Minibinder variants against a Hyphomicrobiales carrier domain-containing protein

The target is a carrier domain-containing protein from Hyphomicrobiales, possibly a single domain of it.

Target sequence: METFELLKSTIVEISDVDPSEIAPDSKLVDMNLVSLDYVSIQVAVKRKYGIQIDLGELEKQNLVTINDFANYISTLRQ

Starting minibinder, 81 residues: SKKKRFLNFLRVFEADYGMGAILEHAEEFPEPVEELKKILGEEALKSVPGIAKVLKGFSDEQAERAQKAMIELTAKFLASQ

Backbone model:
């Protein structure tokens, strides 16, 4: 839940996506994120949790939903 | 737009670390810092508003070049934290 909220707030800050359209089961592809948006998320995650998402490895994960992304980040925190 | 996305990224970075944090560590990342100084100007690089002013006059190619250098700098800075 905490990680999902961080992703949601970052996406709202960097894009024009309406907060009401962002839910755990929302698909990442529907957010229309570009490479730089993932760097913004990388910055936010590093600041909050002290971990650095590897963007090359992230791409290999084939994540579908925002909740999938939040779960992935949670695995990096272990 | 590419310029708008770049400025939004800079605002996230400024809120989380501040542009000053990168500049304090400039000696550790000389290549991307020097590239950004060439593209944006040393004075503009000190603040998001300064960068925004310079970007208004940029072509898409100039903005993309600045963005690429900033992405590289960000990755190196975060790895050092």
């Amino acid at each position: 839940m905490e990680t999902f909220e961080l992703l949601k707030s970052t996406i709202v800050e960097i894009s024009d996506v309406d907060p009401s359209e962002i839910a755990p089961d929302s698909k990442l592809v529907d957010m229309n994120l570009v490479s730089l948006d993932y760097v913004s998320i990388q910055v936010a995650v590093k600041r909050k949790y002290g971990i650095q998402i590897d963007l090359g490895e992230l791409e290999k994960q084939n994540l579908v939903t925002i909740n999938d992304f939040a779960n992935y980040i949670s695995t990096l925190r272990q | 737009s590419k310029k708008k996305r770049f400025l939004n990224f800079l605002r996230v970075f400024e809120a989380d670390y501040g542009m000053g944090a990168i500049l304090e560590h400039a000696e550790e990342f000389p290549e991307p810092v020097e590239e950004l100084k060439k593209i944006l100007g040393e004075e503009a690089l000190k603040s998001v508003p300064g960068i925004a002013k310079v970007l208004k006059g940029f072509s898409d190619e100039q903005a993309e070049r600045a963005q690429k250098a900033m992405i590289e700098l960000t990755a190196k800075f975060l790895a050092s934290q």

The site centres on a helical stretch of the target carrying L36, D37, V39, S40, Q42, V43, K46 and R47, flanked by target residues E13 to D16 and by Q52. The binder meets it with helices 1 and 6. Each design below is made from, and compared with, the best one so far, called the template. All structures and changes in binding are computed, and none has been checked by measurement.

Design 1 is Y17M/L78Y. Binder Y17 lies against target V43 and R47 and hydrogen-bonds to the R47 backbone, while binder L78 rests on target Q42, V43, K46 and Q52. In short, the prediction is worse binding. The variant cannot be placed reliably on the target, so contacts do not explain the result.

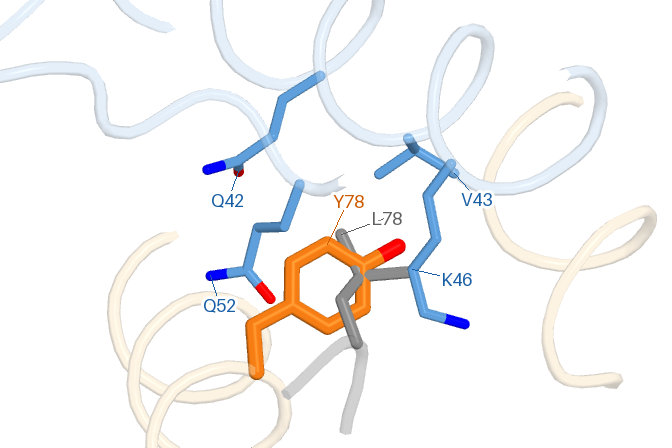
L78Y, with the old side chain in gray, the new one in orange, and target Q42, V43, K46 and Q52 in blue. These views use one predicted model apiece and draw its polar contacts as dashes; only those that persist from model to model count as bonds in the text.

Design 2 is R5E/F13Y, both in helix 1. Binder R5 forms a salt bridge with target D37, and binder F13 touches target V43. The pair is predicted to be strongly affinity-reducing. No dependable binding geometry emerges. A glutamate could repel target D37, although the added tyrosine hydroxyl may also carry a cost.

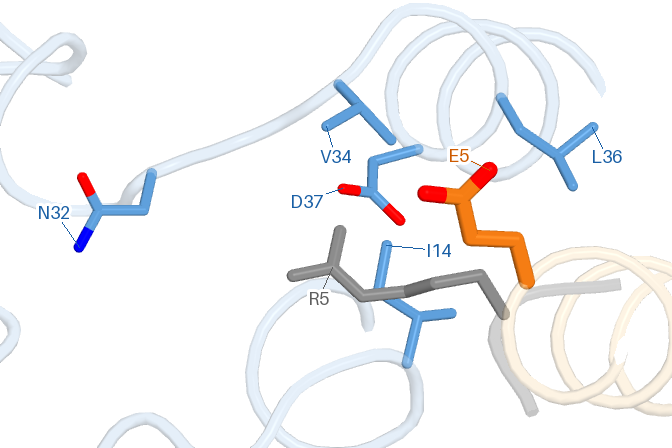
R5E, laid onto the template's pose, with target I14, N32, V34, L36 and D37.

Design 3 is Q67E/F77L, both in helix 6. Binder Q67 leans on target L36, and binder F77 has no lasting contact with the target. The modelled interaction suffers. The variant's placement is uncertain, so a charge beside a leucine, or lost packing within the binder, is only a possible cause.

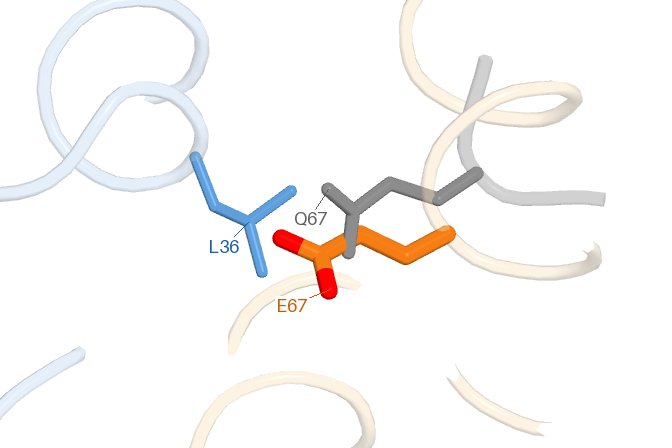
Q67E beside target L36.

Design 4 is A15K/A75Q. Binder A15 makes no regular contact, and binder A75 has a backbone hydrogen bond to target Q52. The computed effect on binding is large and positive, and this design becomes the template. K15 forms a salt bridge with target E13, and Q75 keeps the backbone bond while adding a hydrogen bond to target Q42. Binder R5 also picks up target S15. The longer side chains probably reach surface that alanine cannot, but neither mutation is tested alone.

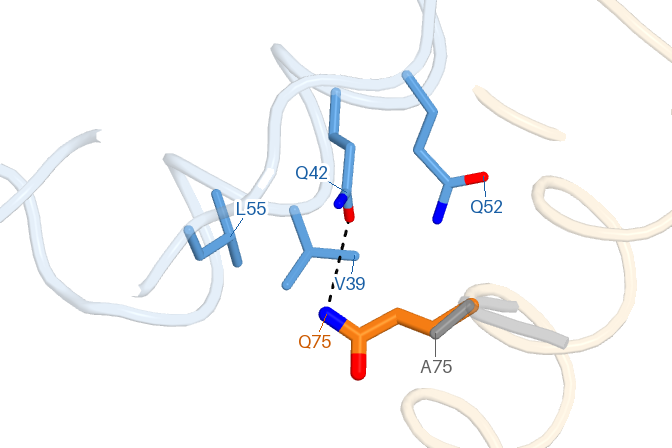
A75Q with target V39, Q42, Q52 and L55.

Design 5 is F13E/L78S. Both original side chains cover target V43, and binder L78 also meets target Q42 and K46. Introducing the pair is expected to lower affinity sharply. There is no trustworthy model of this complex, but trading two hydrophobic side chains for an acid and a small polar one would plausibly strip the packing around target V43.

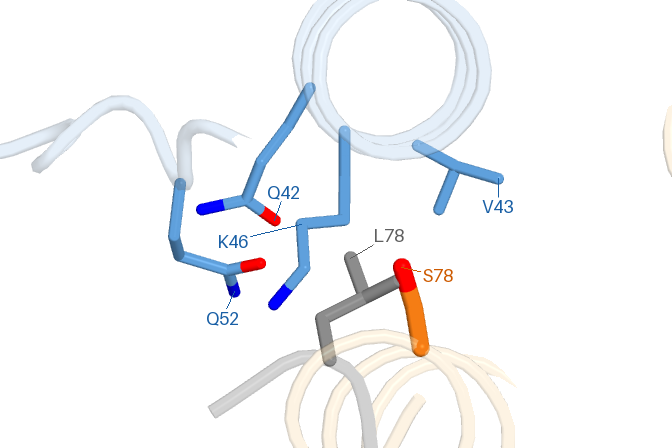
L78S with target Q42, V43, K46 and Q52.

Design 6 is the single mutation D16N. Binder D16 sits against target V43 and R47, with a backbone hydrogen bond to the latter. The mutation is predicted to give a better binder than the template and is carried forward. N16 keeps the same contacts. Binder R5 trades its contact with target S15 for a hydrogen bond to the target N32 backbone, and binder V12 gains target S40. A neutral amide may be easier to bury against a valine than a carboxylate is, even with an arginine nearby.

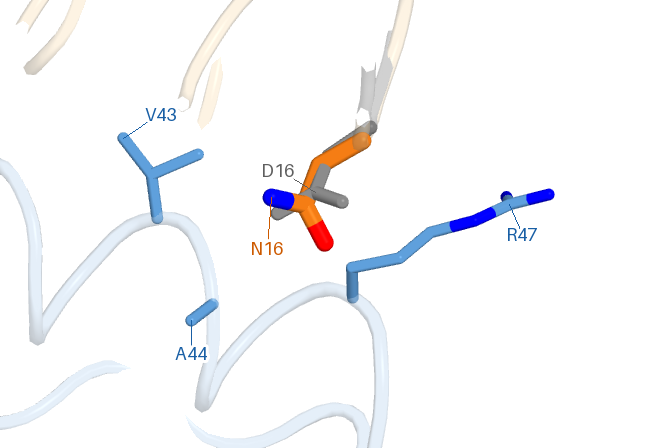
D16N with target V43, A44 and R47.

Design 7 is V12N/N16D. In helix 1, V12 touches target S40 and V43, and N16 touches target V43 and R47. The short version is much worse predicted binding. N12 meets only target E13, and binder R5 loses its bond to target N32 and its packing against target D37. Position 16 keeps its contacts, but restoring aspartate undoes design 6, and a polar residue at 12 may add to that cost.

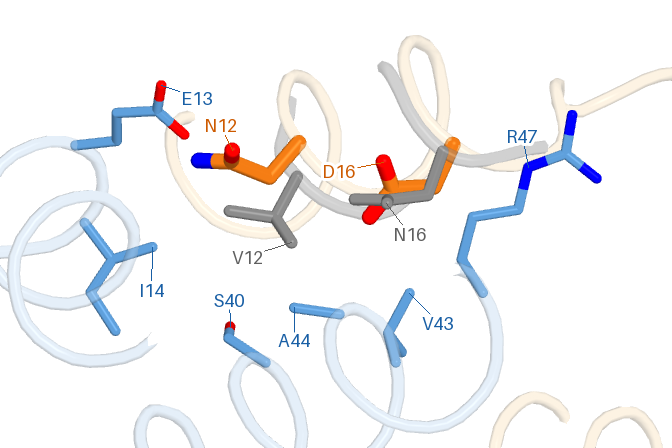
V12N/N16D with target E13, I14, S40, V43, A44 and R47.

Design 8 is K15L/N16L. Binder K15 pairs with target E13, and binder N16 lies on target V43 and R47. The combination is computed to be affinity-reducing. L16 adds target A44 to its contacts, but the salt bridge goes and binder V12 comes away from target S40 and V43. Leucine at 16 may disturb the neighbouring packing, though the two mutations cannot be separated.

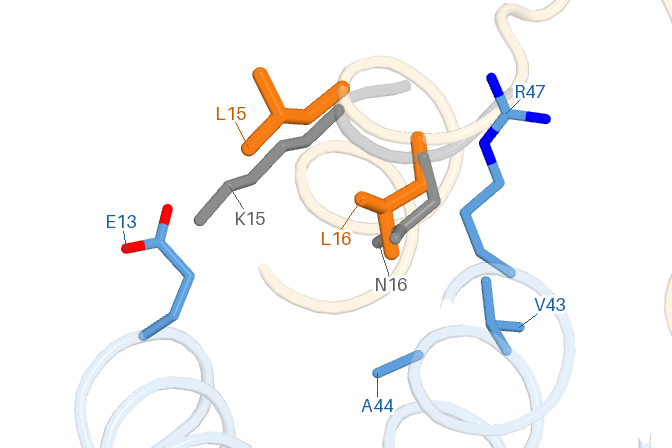
K15L/N16L with target E13, V43, A44 and R47.

Design 9 is T74Y, at a helix 6 position that only grazes target V39 and V43. The predicted interaction suffers badly. Y74 finds no stable contact with the target. So small a change in contacts hardly explains the drop, and one possibility is that the ring has no room where threonine fits.

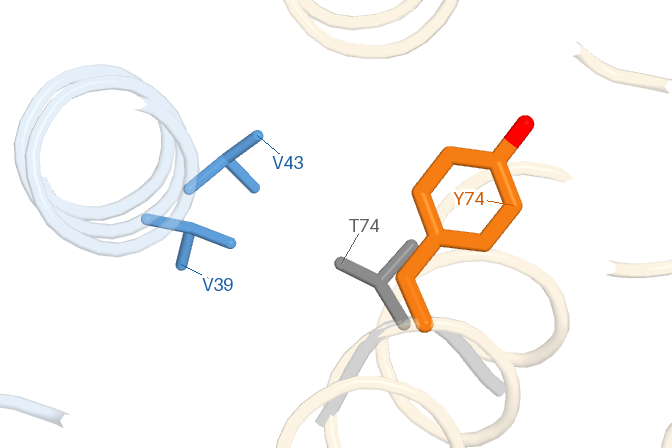
T74Y with target V39 and V43.

Design 10 is L78K/A79K. Binder L78 nestles among target Q42, V43 and K46, and binder A79 has a backbone hydrogen bond to target Q52. The expected effect on binding is strongly negative. K78 touches only target Q52, and K79 has no consistent partner. Binder T74 gains target V39, but binder F13 loses target V43 and binder Y17 loses target R47. Added positive charge near target K46 and R47, along with the missing leucine, probably loosens this whole end of the interface.

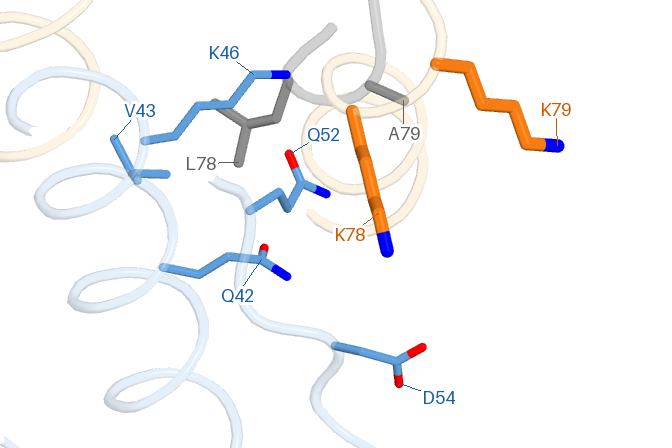
L78K/A79K with target Q42, V43, K46, Q52 and D54.

Design 11 is N16D/I71L. Binder N16 contacts target V43 and R47, and I71, in binder helix 6, rests on target L36. Introducing the two greatly lowers predicted affinity. Position 16 keeps its partners and L71 even adds target V39, while binder V12 loses target S40, so the contacts say little. The returning aspartate likely accounts for part of the loss, and the different branching of leucine may contribute.

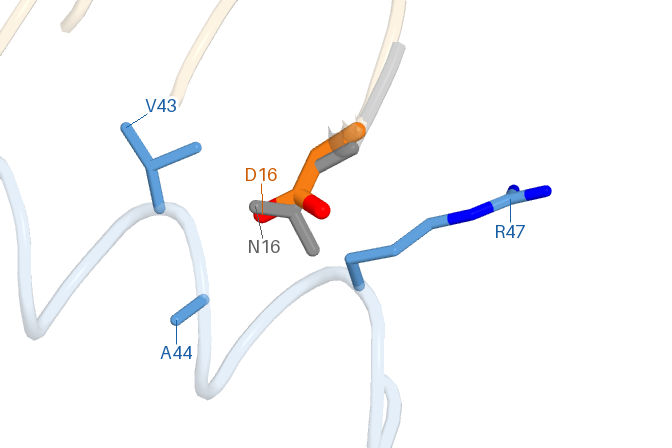
N16D with target V43, A44 and R47.

Design 12 is R5H/L78Y. Binder R5 holds target D37 by a salt bridge and the target N32 backbone by a hydrogen bond, and binder L78 covers target Q42, V43 and K46. The result is predicted to be a far poorer binder than the template. H5 hydrogen-bonds to target D37 and the I14 backbone but makes no salt bridge. Y78 keeps the leucine's contacts and adds target Q52 and I53, yet binder F13 leaves target V43, and binder N16 and Y17 lose their hydrogen bonds to target R47. The larger ring may make its contacts at the expense of helix 1.

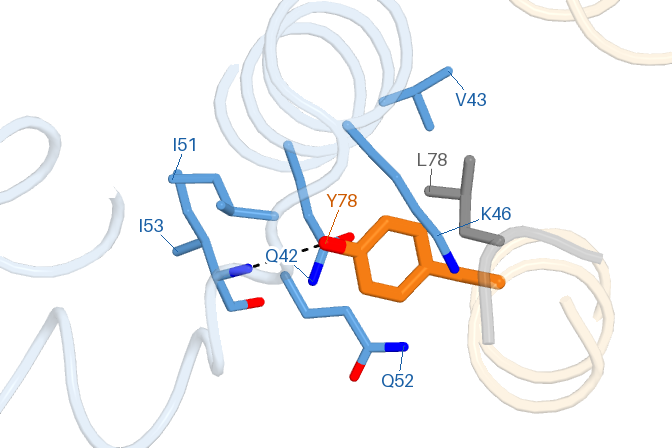
L78Y with target Q42, V43, K46, I51, Q52 and I53.

Design 13 is V12T/I71F. Binder V12 sits on target S40 and V43, and binder I71 on target L36. In brief, worse binding is expected. T12 keeps only target S40, and F71 shifts to target V39 and L55. Each mutation gives up a hydrophobic contact, and either loss could be responsible.

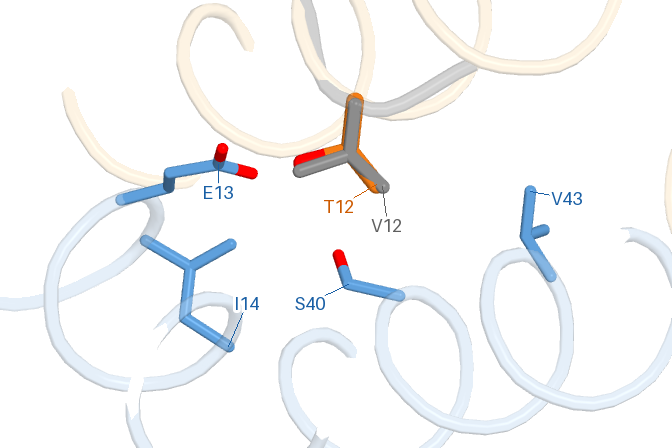
V12T with target E13, I14, S40 and V43.

Design 14 is K15F/Q75H. Binder K15 makes the salt bridge to target E13, and binder Q75 the hydrogen bond to target Q42. The pair is modelled as roughly affinity-neutral, and the template stays. F15 has no persistent contact, H75 just brushes target Q52, and binder R5 gains target V34. Both polar links therefore seem dispensable, which cautions against crediting them with the whole gain in design 4.

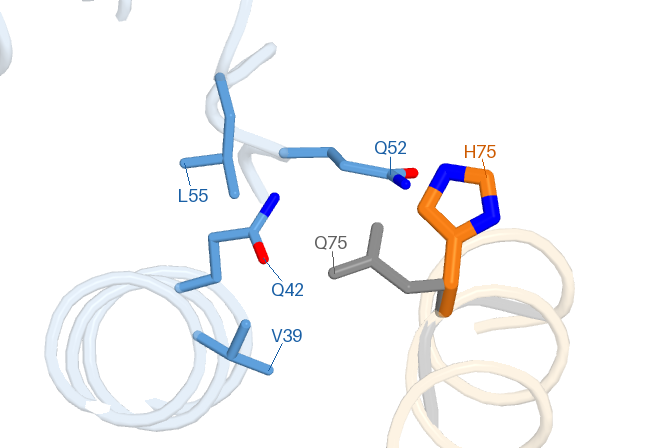
Q75H with target V39, Q42, Q52 and L55.

Design 15 is E31P/Q75L. E31, in binder helix 3, does not engage the target, while binder Q75 bonds to target Q42. The computed interaction is essentially unaffected, and neither mutation is kept. P31 likewise makes no contact, and L75 lightly touches target V39, Q42 and Q52. Position 75 again appears tolerant.

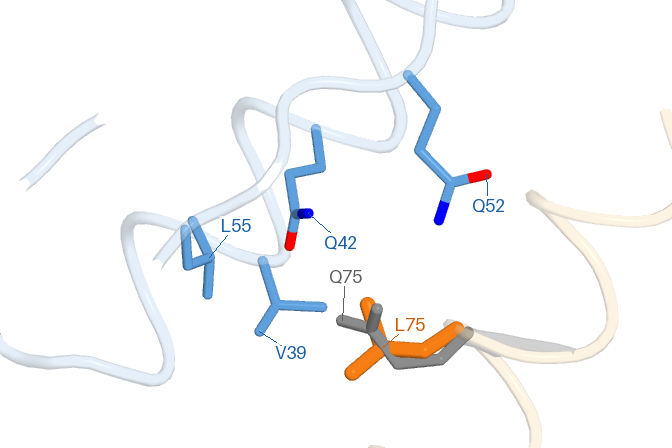
Q75L with target V39, Q42, Q52 and L55.

Design 16 is N8R/L73F. Binder N8 lies against target I14, and binder L73 has no regular target contact. The predicted effect on binding is positive, and both mutations join the template. R8 keeps target I14 and forms a salt bridge with target D16, replacing the one from binder K4. F73 stays off the target, but its neighbour T74 now packs against target V39. Arginine plausibly suits this spot by offering both a long aliphatic stem and a charge, though an indirect contribution from F73 is also possible.

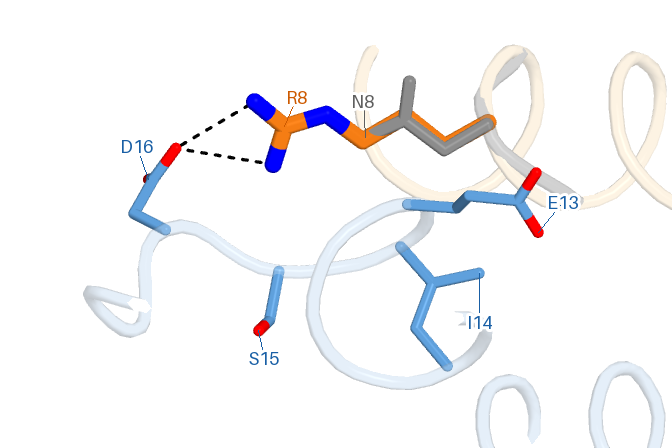
N8R with target E13, I14, S15 and D16.

Design 17 is R8L/Y17W. Binder R8 contacts target I14 and D16, and binder Y17 contacts target V43 and R47. Introducing these is expected to keep affinity about the same, so the template is unchanged. L8 retains target I14 without the salt bridge, and W17 lies along target K46 and R47 and hydrogen-bonds to the target V43 backbone. Either both mutations are tolerated or one offsets the other.

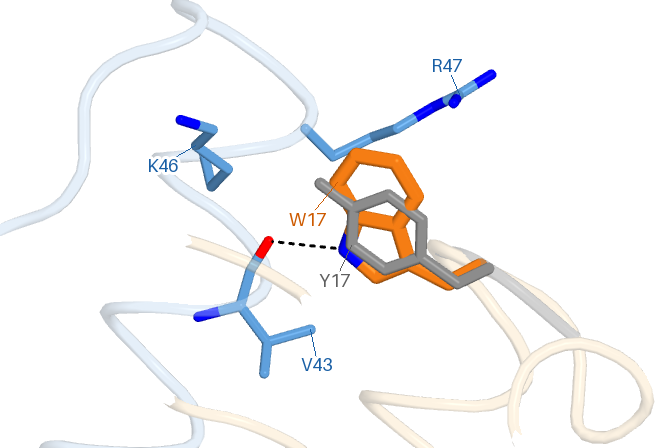
Y17W with target V43, K46 and R47.

Design 18 is R8E/F13D. Binder R8 lies on target I14 and pairs with target D16, and binder F13 covers target V43. The pair is predicted to leave a much poorer binder. E8 still touches target I14 but sits near the like charge of target E13. Binder D13 leaves the valine for a salt bridge with target R47, and binder K4 regains target D16. These bridges apparently do not make up for the repulsion and the lost aromatic packing.

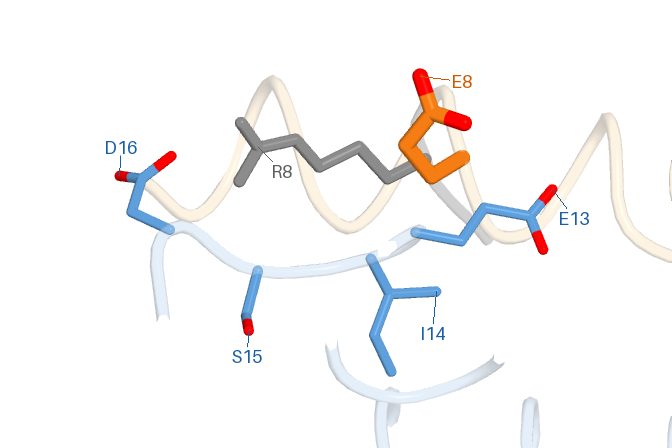
R8E with target E13, I14, S15 and D16.

The best design overall is design 16, which carries N8R/A15K/D16N/L73F/A75Q. It is predicted to bind far better than the starting design, and its interface is modelled with confidence.

Final sequence: SKKKRFLRFLRVFEKNYGMGAILEHAEEFPEPVEELKKILGEEALKSVPGIAKVLKGFSDEQAERAQKAMIEFTQKFLASQ

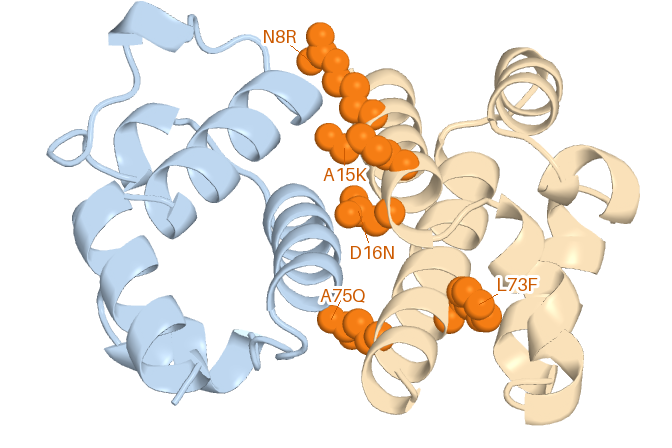
The final complex, with the target in pale blue, the binder in pale orange and the side chains that differ from the start as orange spheres.

The predictions favor a binder that covers target L36, V39 and V43 with closely fitting, mostly hydrophobic side chains: F6, F9, V12 and F13 from helix 1, and I71, T74 and L78 from helix 6. Binder F6 and F9 are never varied, and most of the others change only in pairs, so their individual roles are inferred. The firmest preferences, from single mutations, are asparagine over aspartate at binder position 16 and threonine over tyrosine at 74.

Around that core, the predictions favor arginine at binder position 5, facing target D37, and an aromatic residue at 17, beside target R47. Binder R8 and K15 complement target D16 and E13, and binder Q75 reaches target Q42, although some paired replacements at these three positions are predicted to bind about as well. The changes to avoid, as they appear in designs with weaker predicted binding, are acids at binder positions 5, 8, 13, 16 and 67, polar residues at 12, replacements for I71, tyrosine at 74, and tyrosine, serine or lysine in place of L78.